The target was a thioredoxin domain-containing protein from hard ticks (Ixodidae), possibly a single domain of it. Its binding site was a largely helical surface bordered by loops.

Target sequence: MDLFRGKTLLKKDGTTMSADGALRNKRLICIYFAAQWCPPCRVFTPLLARAYRKAKDEGLPIEVVFVSSDRNVNDMTAYVKSDHEDWPSLPYGDALQAGLRARYKVAGIPTLVVVKADGALVSANGRPDVQTKGSRAFKDWLSCI

Starting minibinder, 63 residues: GPPPEDVAEVRRLLAEFEAKNGPGFKNADFFDYLEENSSFTEPEIQRYMLQVIKELDAEKAAQ

Modelled complex:
Amino acid sequence: MDLFRGKTLLKKDGTTMSADGALRNKRLICIYFAAQWCPPCRVFTPLLARAYRKAKDEGLPIEVVFVSSDRNVNDMTAYVKSDHEDWPSLPYGDALQAGLRARYKVAGIPTLVVVKADGALVSANGRPDVQTKGSRAFKDWLSCI
Amino acid sequence: GPPPEDVAEVRRLLAEFEAKNGPGFKNADFFDYLEENSSFTEPEIQRYMLQVIKELDAEKAAQ
């Protein structure tokens, strides 16, 4: 996985794992840009959580990686604990955050960027699809790769 | 804006849900509760919850 190569990801329980371990055998990586201070993010996160849980229960080869726009690490940690599913996060302040925003032209939040395992773009606009289709959004994206 | 009576119903259901489940509930579970306990569509739930979140934030800021 070139996109997160050499990175350590943070799990919801506060432990860490290698990005290679977290993303191994995943065909679809959904990069989720959000923050707790953003009301639309607080509506979208529950929707993504419900869709993710169903997709994972069905065994779909997908993963979500949260990239925080929170103003400090404590706010990020609180947001993850209260609102997120068991997807990993990029650690707060990791330099890859700016690289991902630039690569995928992320202008605002919430944004869900859907990529293949190699980082190739599948959709820059994953949020509306999850809002309207729920977990079917993942199936539709997988069918296109 | 969203109909005030619908926003008020979502707030009533939120208070009911919190009373049953405690203040540490997951928001995804509350969204399921809204689906099960109202006639609101998914787009309405999203729209009304955005308004409720804004109202709650404004109330906190006023404290």

The site combined a nonpolar strip (Pro39, Pro40, Val43, Pro46 and Leu47) with the positively charged Arg42, Arg50 and Arg53, and with loop residues including Lys12 and Glu85. The binder faced it mainly with helices 2 and 3. All structures were modeled rather than measured, so every binding effect is a prediction. Edits were made only in the binder, and each mutant was built on and compared with the running best.

The first mutant changed lysine 26 to methionine, replacing a loop residue that lay near the target's like-charged Lys12 and Arg53. Predicted binding was reduced. Met26 packed against the target's Arg42 and binder Asp29 gained a salt bridge to Arg53, but binder Asn27 lost its hold on Pro46 and Asp83. That rearrangement may have outweighed the relief of repulsion.

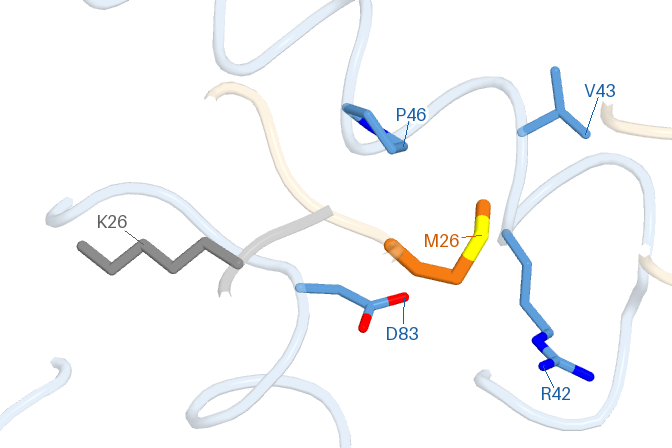
Lysine 26 to methionine, with the old binder overlaid on the new pose, the old side chain gray, the new one orange, and target Arg42, Val43, Pro46 and Asp83 blue. Throughout, dashed lines are the polar contacts of just the one model drawn; some don't hold up in repeat predictions, and the text doesn't count them.

In helix 3, leucine 50 to histidine was combined with isoleucine 53 to glutamine. The leucine had rested on the target's Pro39, Pro40 and Val43, and the isoleucine on Pro39 and Arg42. This mutant scored far below the running best and could not be placed with confidence. Polar groups probably suited this nonpolar patch poorly.

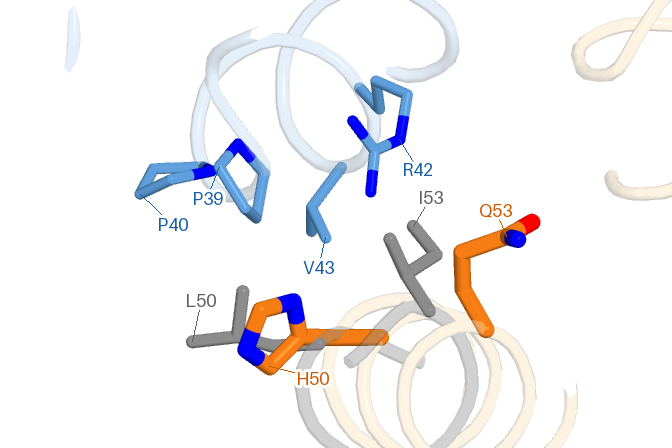
Leucine 50 to histidine and isoleucine 53 to glutamine, with target Pro39, Pro40, Arg42 and Val43.

Alanine 28 to leucine was paired with glutamate 42 to arginine. The alanine had touched the target's Pro46 and Arg50, and the glutamate had formed a salt bridge with Arg50. The pair was predicted to weaken binding greatly. Leu28 kept the alanine's partners, while the new arginine faced the like charge of Arg50. Crowding, repulsion or both could have been responsible.

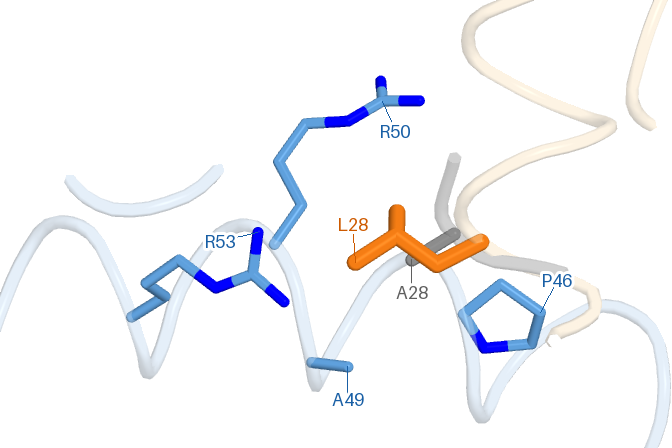
Alanine 28 to leucine, near target Pro46, Ala49, Arg50 and Arg53.

Alanine 28 to aspartate altered the same contact with the target's Pro46 and Arg50. Predicted binding fell sharply, and no reliable pose emerged. Despite the nearby arginines, a carboxylate may have been too large and too costly to strip of water here.

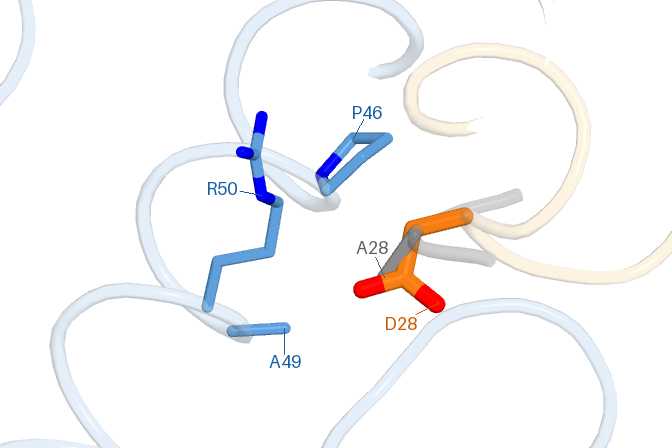
Alanine 28 to aspartate, beside target Pro46, Ala49 and Arg50.

Another mutant combined glutamate 42 to leucine with lysine 54 to glutamine. The glutamate had paired with the target's Arg50, while the lysine only grazed Pro39. Predicted binding was improved, and both edits were carried forward. Leu42 packed against Leu47, Gln54 settled on Pro39, and binder Gln46 added a hydrogen bond to Gln131. Better packing plausibly outweighed the lost salt bridge, although neither edit was tested alone.

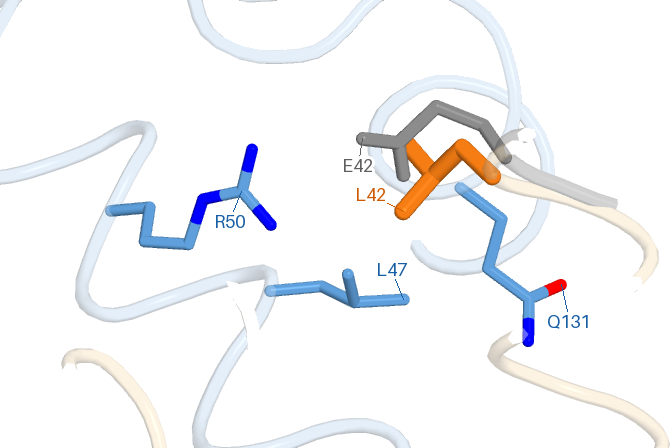
Glutamate 42 to leucine, with target Leu47, Arg50 and Gln131.

In helix 2, asparagine 27 to phenylalanine accompanied phenylalanine 31 to leucine. Asn27 had touched the target's Pro46 and hydrogen-bonded to Asp83, and Phe31 had covered Val43, Pro46, Leu47 and Arg50. The mutant was predicted to bind much more weakly. Phe27 retained only Pro46, and Leu31 no longer reached Val43 or Pro46, suggesting that thinner coverage of the strip contributed.

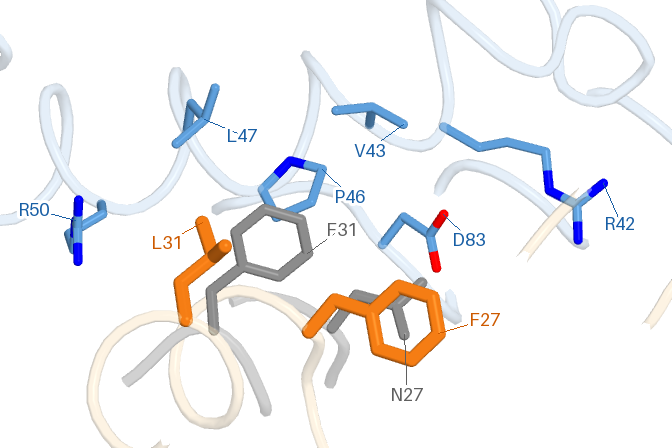
Phenylalanine 31 to leucine and asparagine 27 to phenylalanine, with target Arg42, Val43, Pro46, Leu47, Arg50 and Asp83.

Phenylalanine 31 to valine was tested with aspartate 57 to histidine, replacing the ring on the strip and a salt bridge to the target's Arg42. Together they were predicted to be very harmful, leaving the binder's placement uncertain. Either the shorter side chain or the missing charge could have loosened the interface.

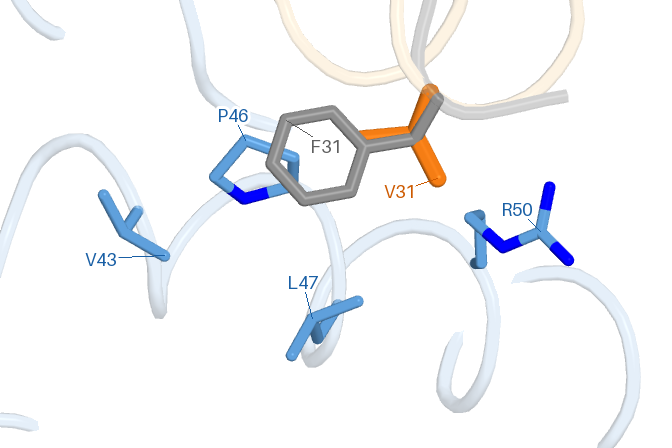
Phenylalanine 31 to valine, with target Val43, Pro46, Leu47 and Arg50.

Phenylalanine 31 to methionine and leucine 50 to phenylalanine changed two residues that shared the target's Val43. The result scored far below the running best. Phe50 kept the leucine's partners, but Met31 missed Val43, and binder Asn27 lost its hydrogen bond to Asp83. Both new residues were hydrophobic, so shape was the likelier problem.

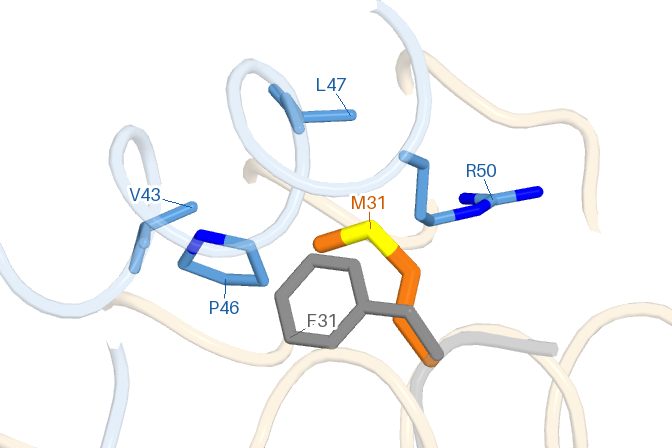
Phenylalanine 31 to methionine, against target Val43, Pro46, Leu47 and Arg50.

Alanine 28 to leucine was then made alone, at the contact with the target's Pro46 and Arg50. Predicted binding was greatly reduced. Leu28 touched only Pro46, and binder Asn27 moved off that proline. Together with the aspartate result, this suggested little room for a larger side chain.

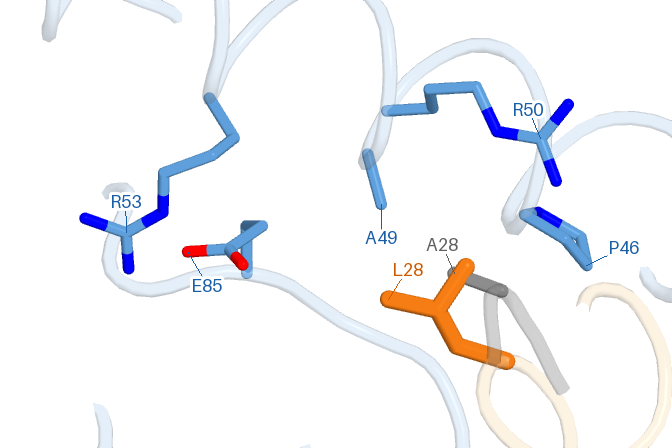
Alanine 28 to leucine, with target Pro46, Ala49, Arg50, Arg53 and Glu85.

Aspartate 32 to valine replaced a salt-bridge partner of the target's Arg50. The edit was predicted to weaken binding. Val32 still packed against the arginine, but nonpolar contact apparently did not make up for the charge pair.

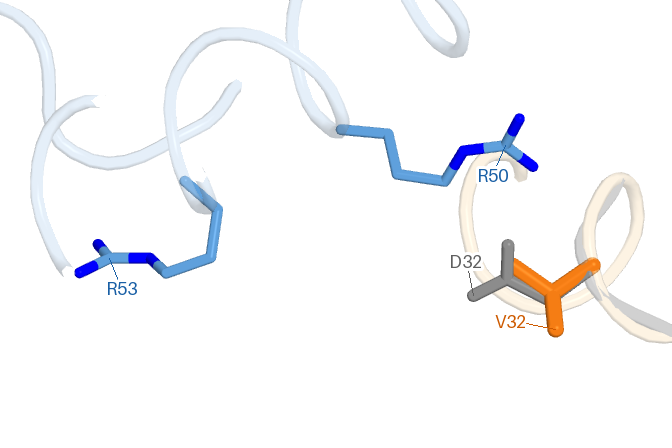
Aspartate 32 to valine, near target Arg50 and Arg53.

Glutamate 35 to arginine reversed the charge of another residue paired with the target's Arg50. This mutant was predicted to bind far more weakly. Arg35 lay against Arg50, while binder Leu42 lost Leu47 and binder Asn27 shifted from Pro46 to Arg42. Repulsion probably disturbed packing beyond the edited position.

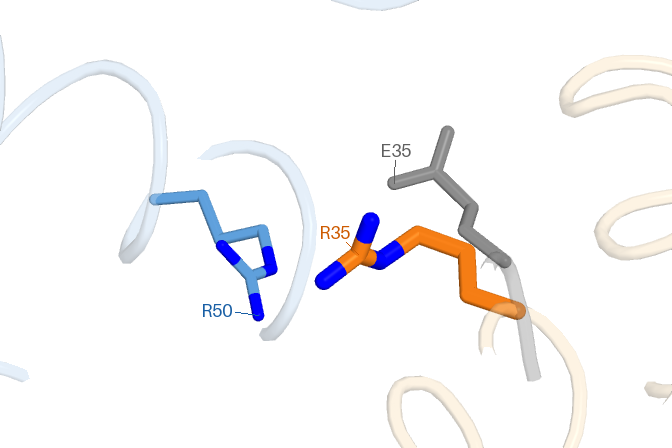
Glutamate 35 to arginine, beside target Arg50.

Lysine 26 to threonine replaced the positive charge near the target's Lys12. Predicted binding dropped steeply. Thr26 merely brushed Ser82, and the contacts did not explain so large a loss.

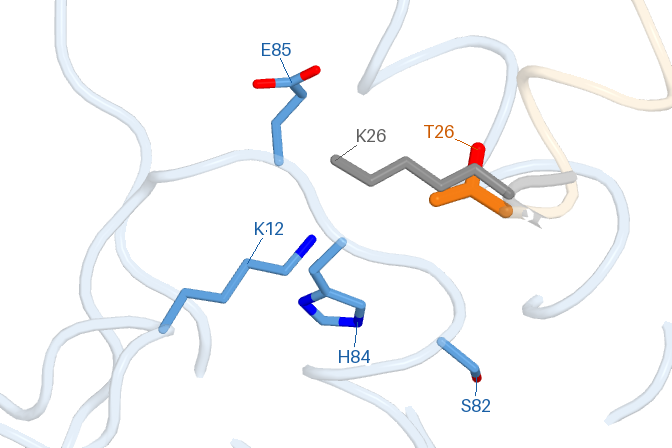
Lysine 26 to threonine, with target Lys12, Ser82, His84 and Glu85.

Leucine 50 to isoleucine changed the branching of the side chain on the target's Pro39, Pro40 and Val43. It scored far below the running best. Ile50 kept the same partners, so the cause was unclear, although branching next to the backbone may have fitted the patch or the helix less well.

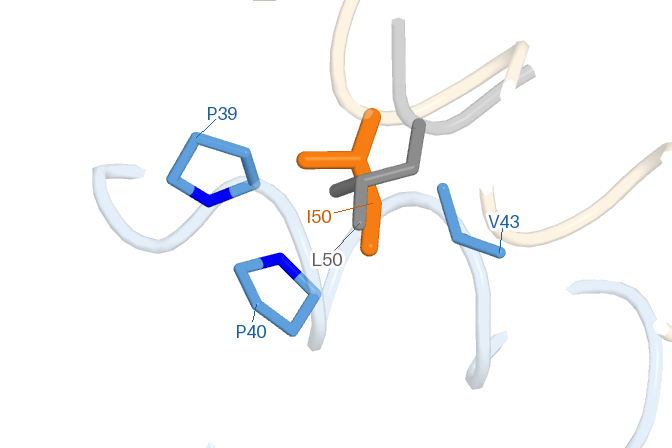
Leucine 50 to isoleucine, against target Pro39, Pro40 and Val43.

Lysine 26 to histidine was combined with aspartate 29 to tyrosine. The lysine had sat near the target's Lys12, and in the running best the aspartate formed a salt bridge with Arg53. Predicted binding was reduced. His26 only skimmed Ser82 and Tyr29 found no stable partner, so the charge pair seemed to have been lost without compensation.

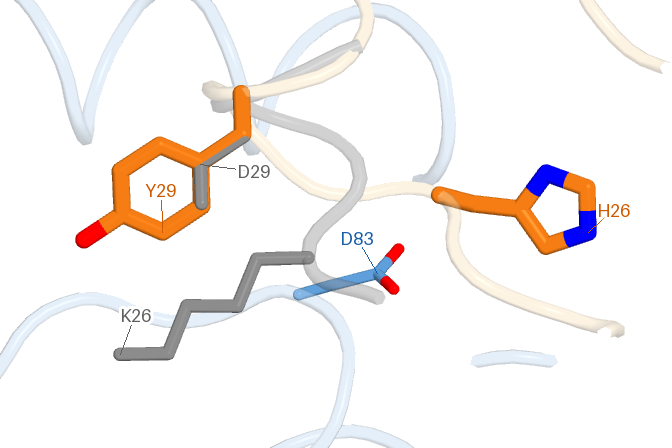
Lysine 26 to histidine and aspartate 29 to tyrosine, with target Asp83 and the old binder overlaid on the new pose.

Asparagine 27 to methionine replaced the side chain that touched the target's Pro46 and hydrogen-bonded to Asp83. The edit was predicted to strengthen binding and joined the running best. Met27 kept Pro46 without the hydrogen bond. A flexible nonpolar chain may have fitted the edge of the strip better than an amide.

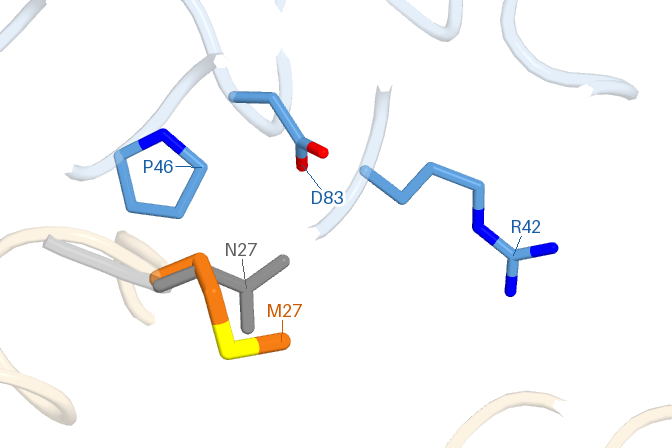
Asparagine 27 to methionine, with target Arg42, Pro46 and Asp83.

Lysine 26 to methionine was revisited alongside phenylalanine 31 to tryptophan. The lysine had been near the target's Lys12, and the phenylalanine on Val43, Pro46, Leu47 and Arg50. This mutant scored above the running best, and both edits were kept. Trp31 held the same partners with a broader ring, and Met26 packed against Glu85. Binder Met27 and Ala28 left Pro46, with Met27 now touching Asp83 and making a backbone-to-backbone hydrogen bond with Ser82. Binder Asp32 also gained a salt bridge to Arg53. Because Met26 alone had been predicted to harm the starting design, any benefit from it probably depended on its new neighbors.

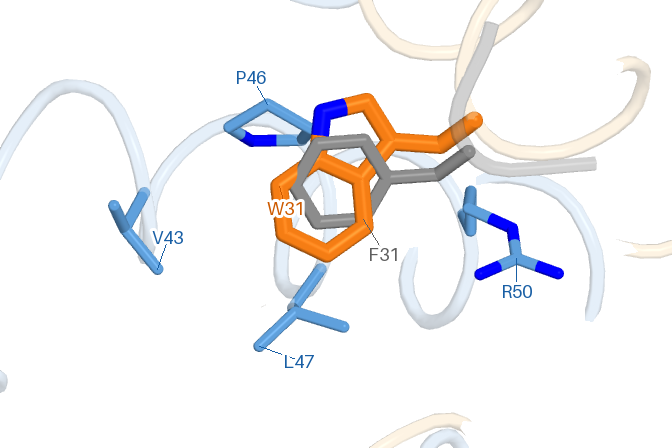
Phenylalanine 31 to tryptophan, against target Val43, Pro46, Leu47 and Arg50.

Tryptophan 31 to serine and leucine 50 to methionine replaced the side chains that together spanned the target's strip from Pro39 to Leu47. Predicted binding was greatly reduced, and the pose became unreliable. Losing the large ring was a likely cause, although the methionine's share could not be separated.

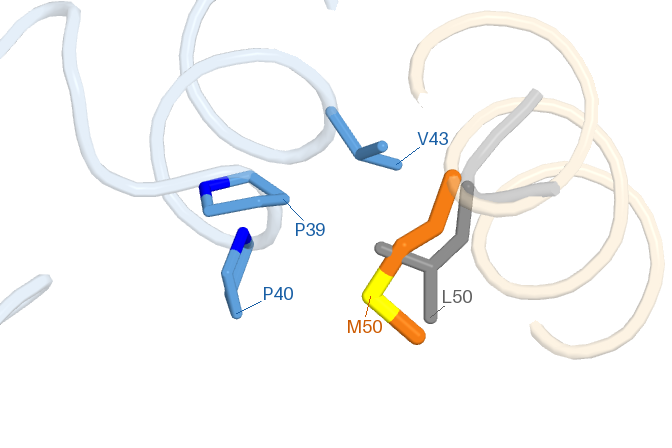
Leucine 50 to methionine, with target Pro39, Pro40 and Val43.

The best design overall carried Met26, Met27, Trp31, Leu42 and Gln54. It was predicted to bind far more tightly than the starting design, with a confidently modeled interface.

Final sequence: GPPPEDVAEVRRLLAEFEAKNGPGFMMADFWDYLEENSSFTLPEIQRYMLQVIQELDAEKAAQ

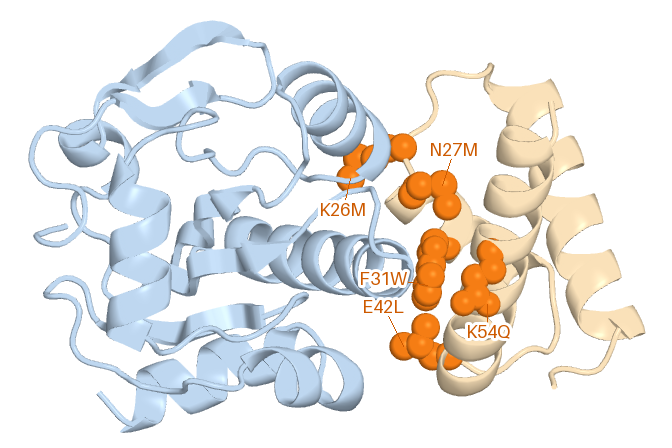
The final complex, with the target pale blue, the binder pale orange, and side chains that differ from the start as orange spheres.

For this target, the predictions favored well-fitted nonpolar coverage of the strip: a large aromatic at binder position 31 over Val43, Pro46 and Leu47, leucine at 50 on Pro39, Pro40 and Val43, and isoleucine at 53 beside Pro39. Leucine at 42 and glutamine at 54 were favored as a pair. Acidic binder residues met the surrounding arginines, with Asp32 and Glu35 at Arg50, Asp29 and Asp32 at Arg53, and Asp57 at Arg42. Methionine was favored at 27, but at 26 only alongside Met27 and Trp31. The predictions argued against enlarging binder Ala28, placing positive charge near the target's Arg50, or removing the acid at 32 or 35. They also disfavored every mutant that shrank position 31 or replaced Leu50, although only isoleucine at 50 was tested alone.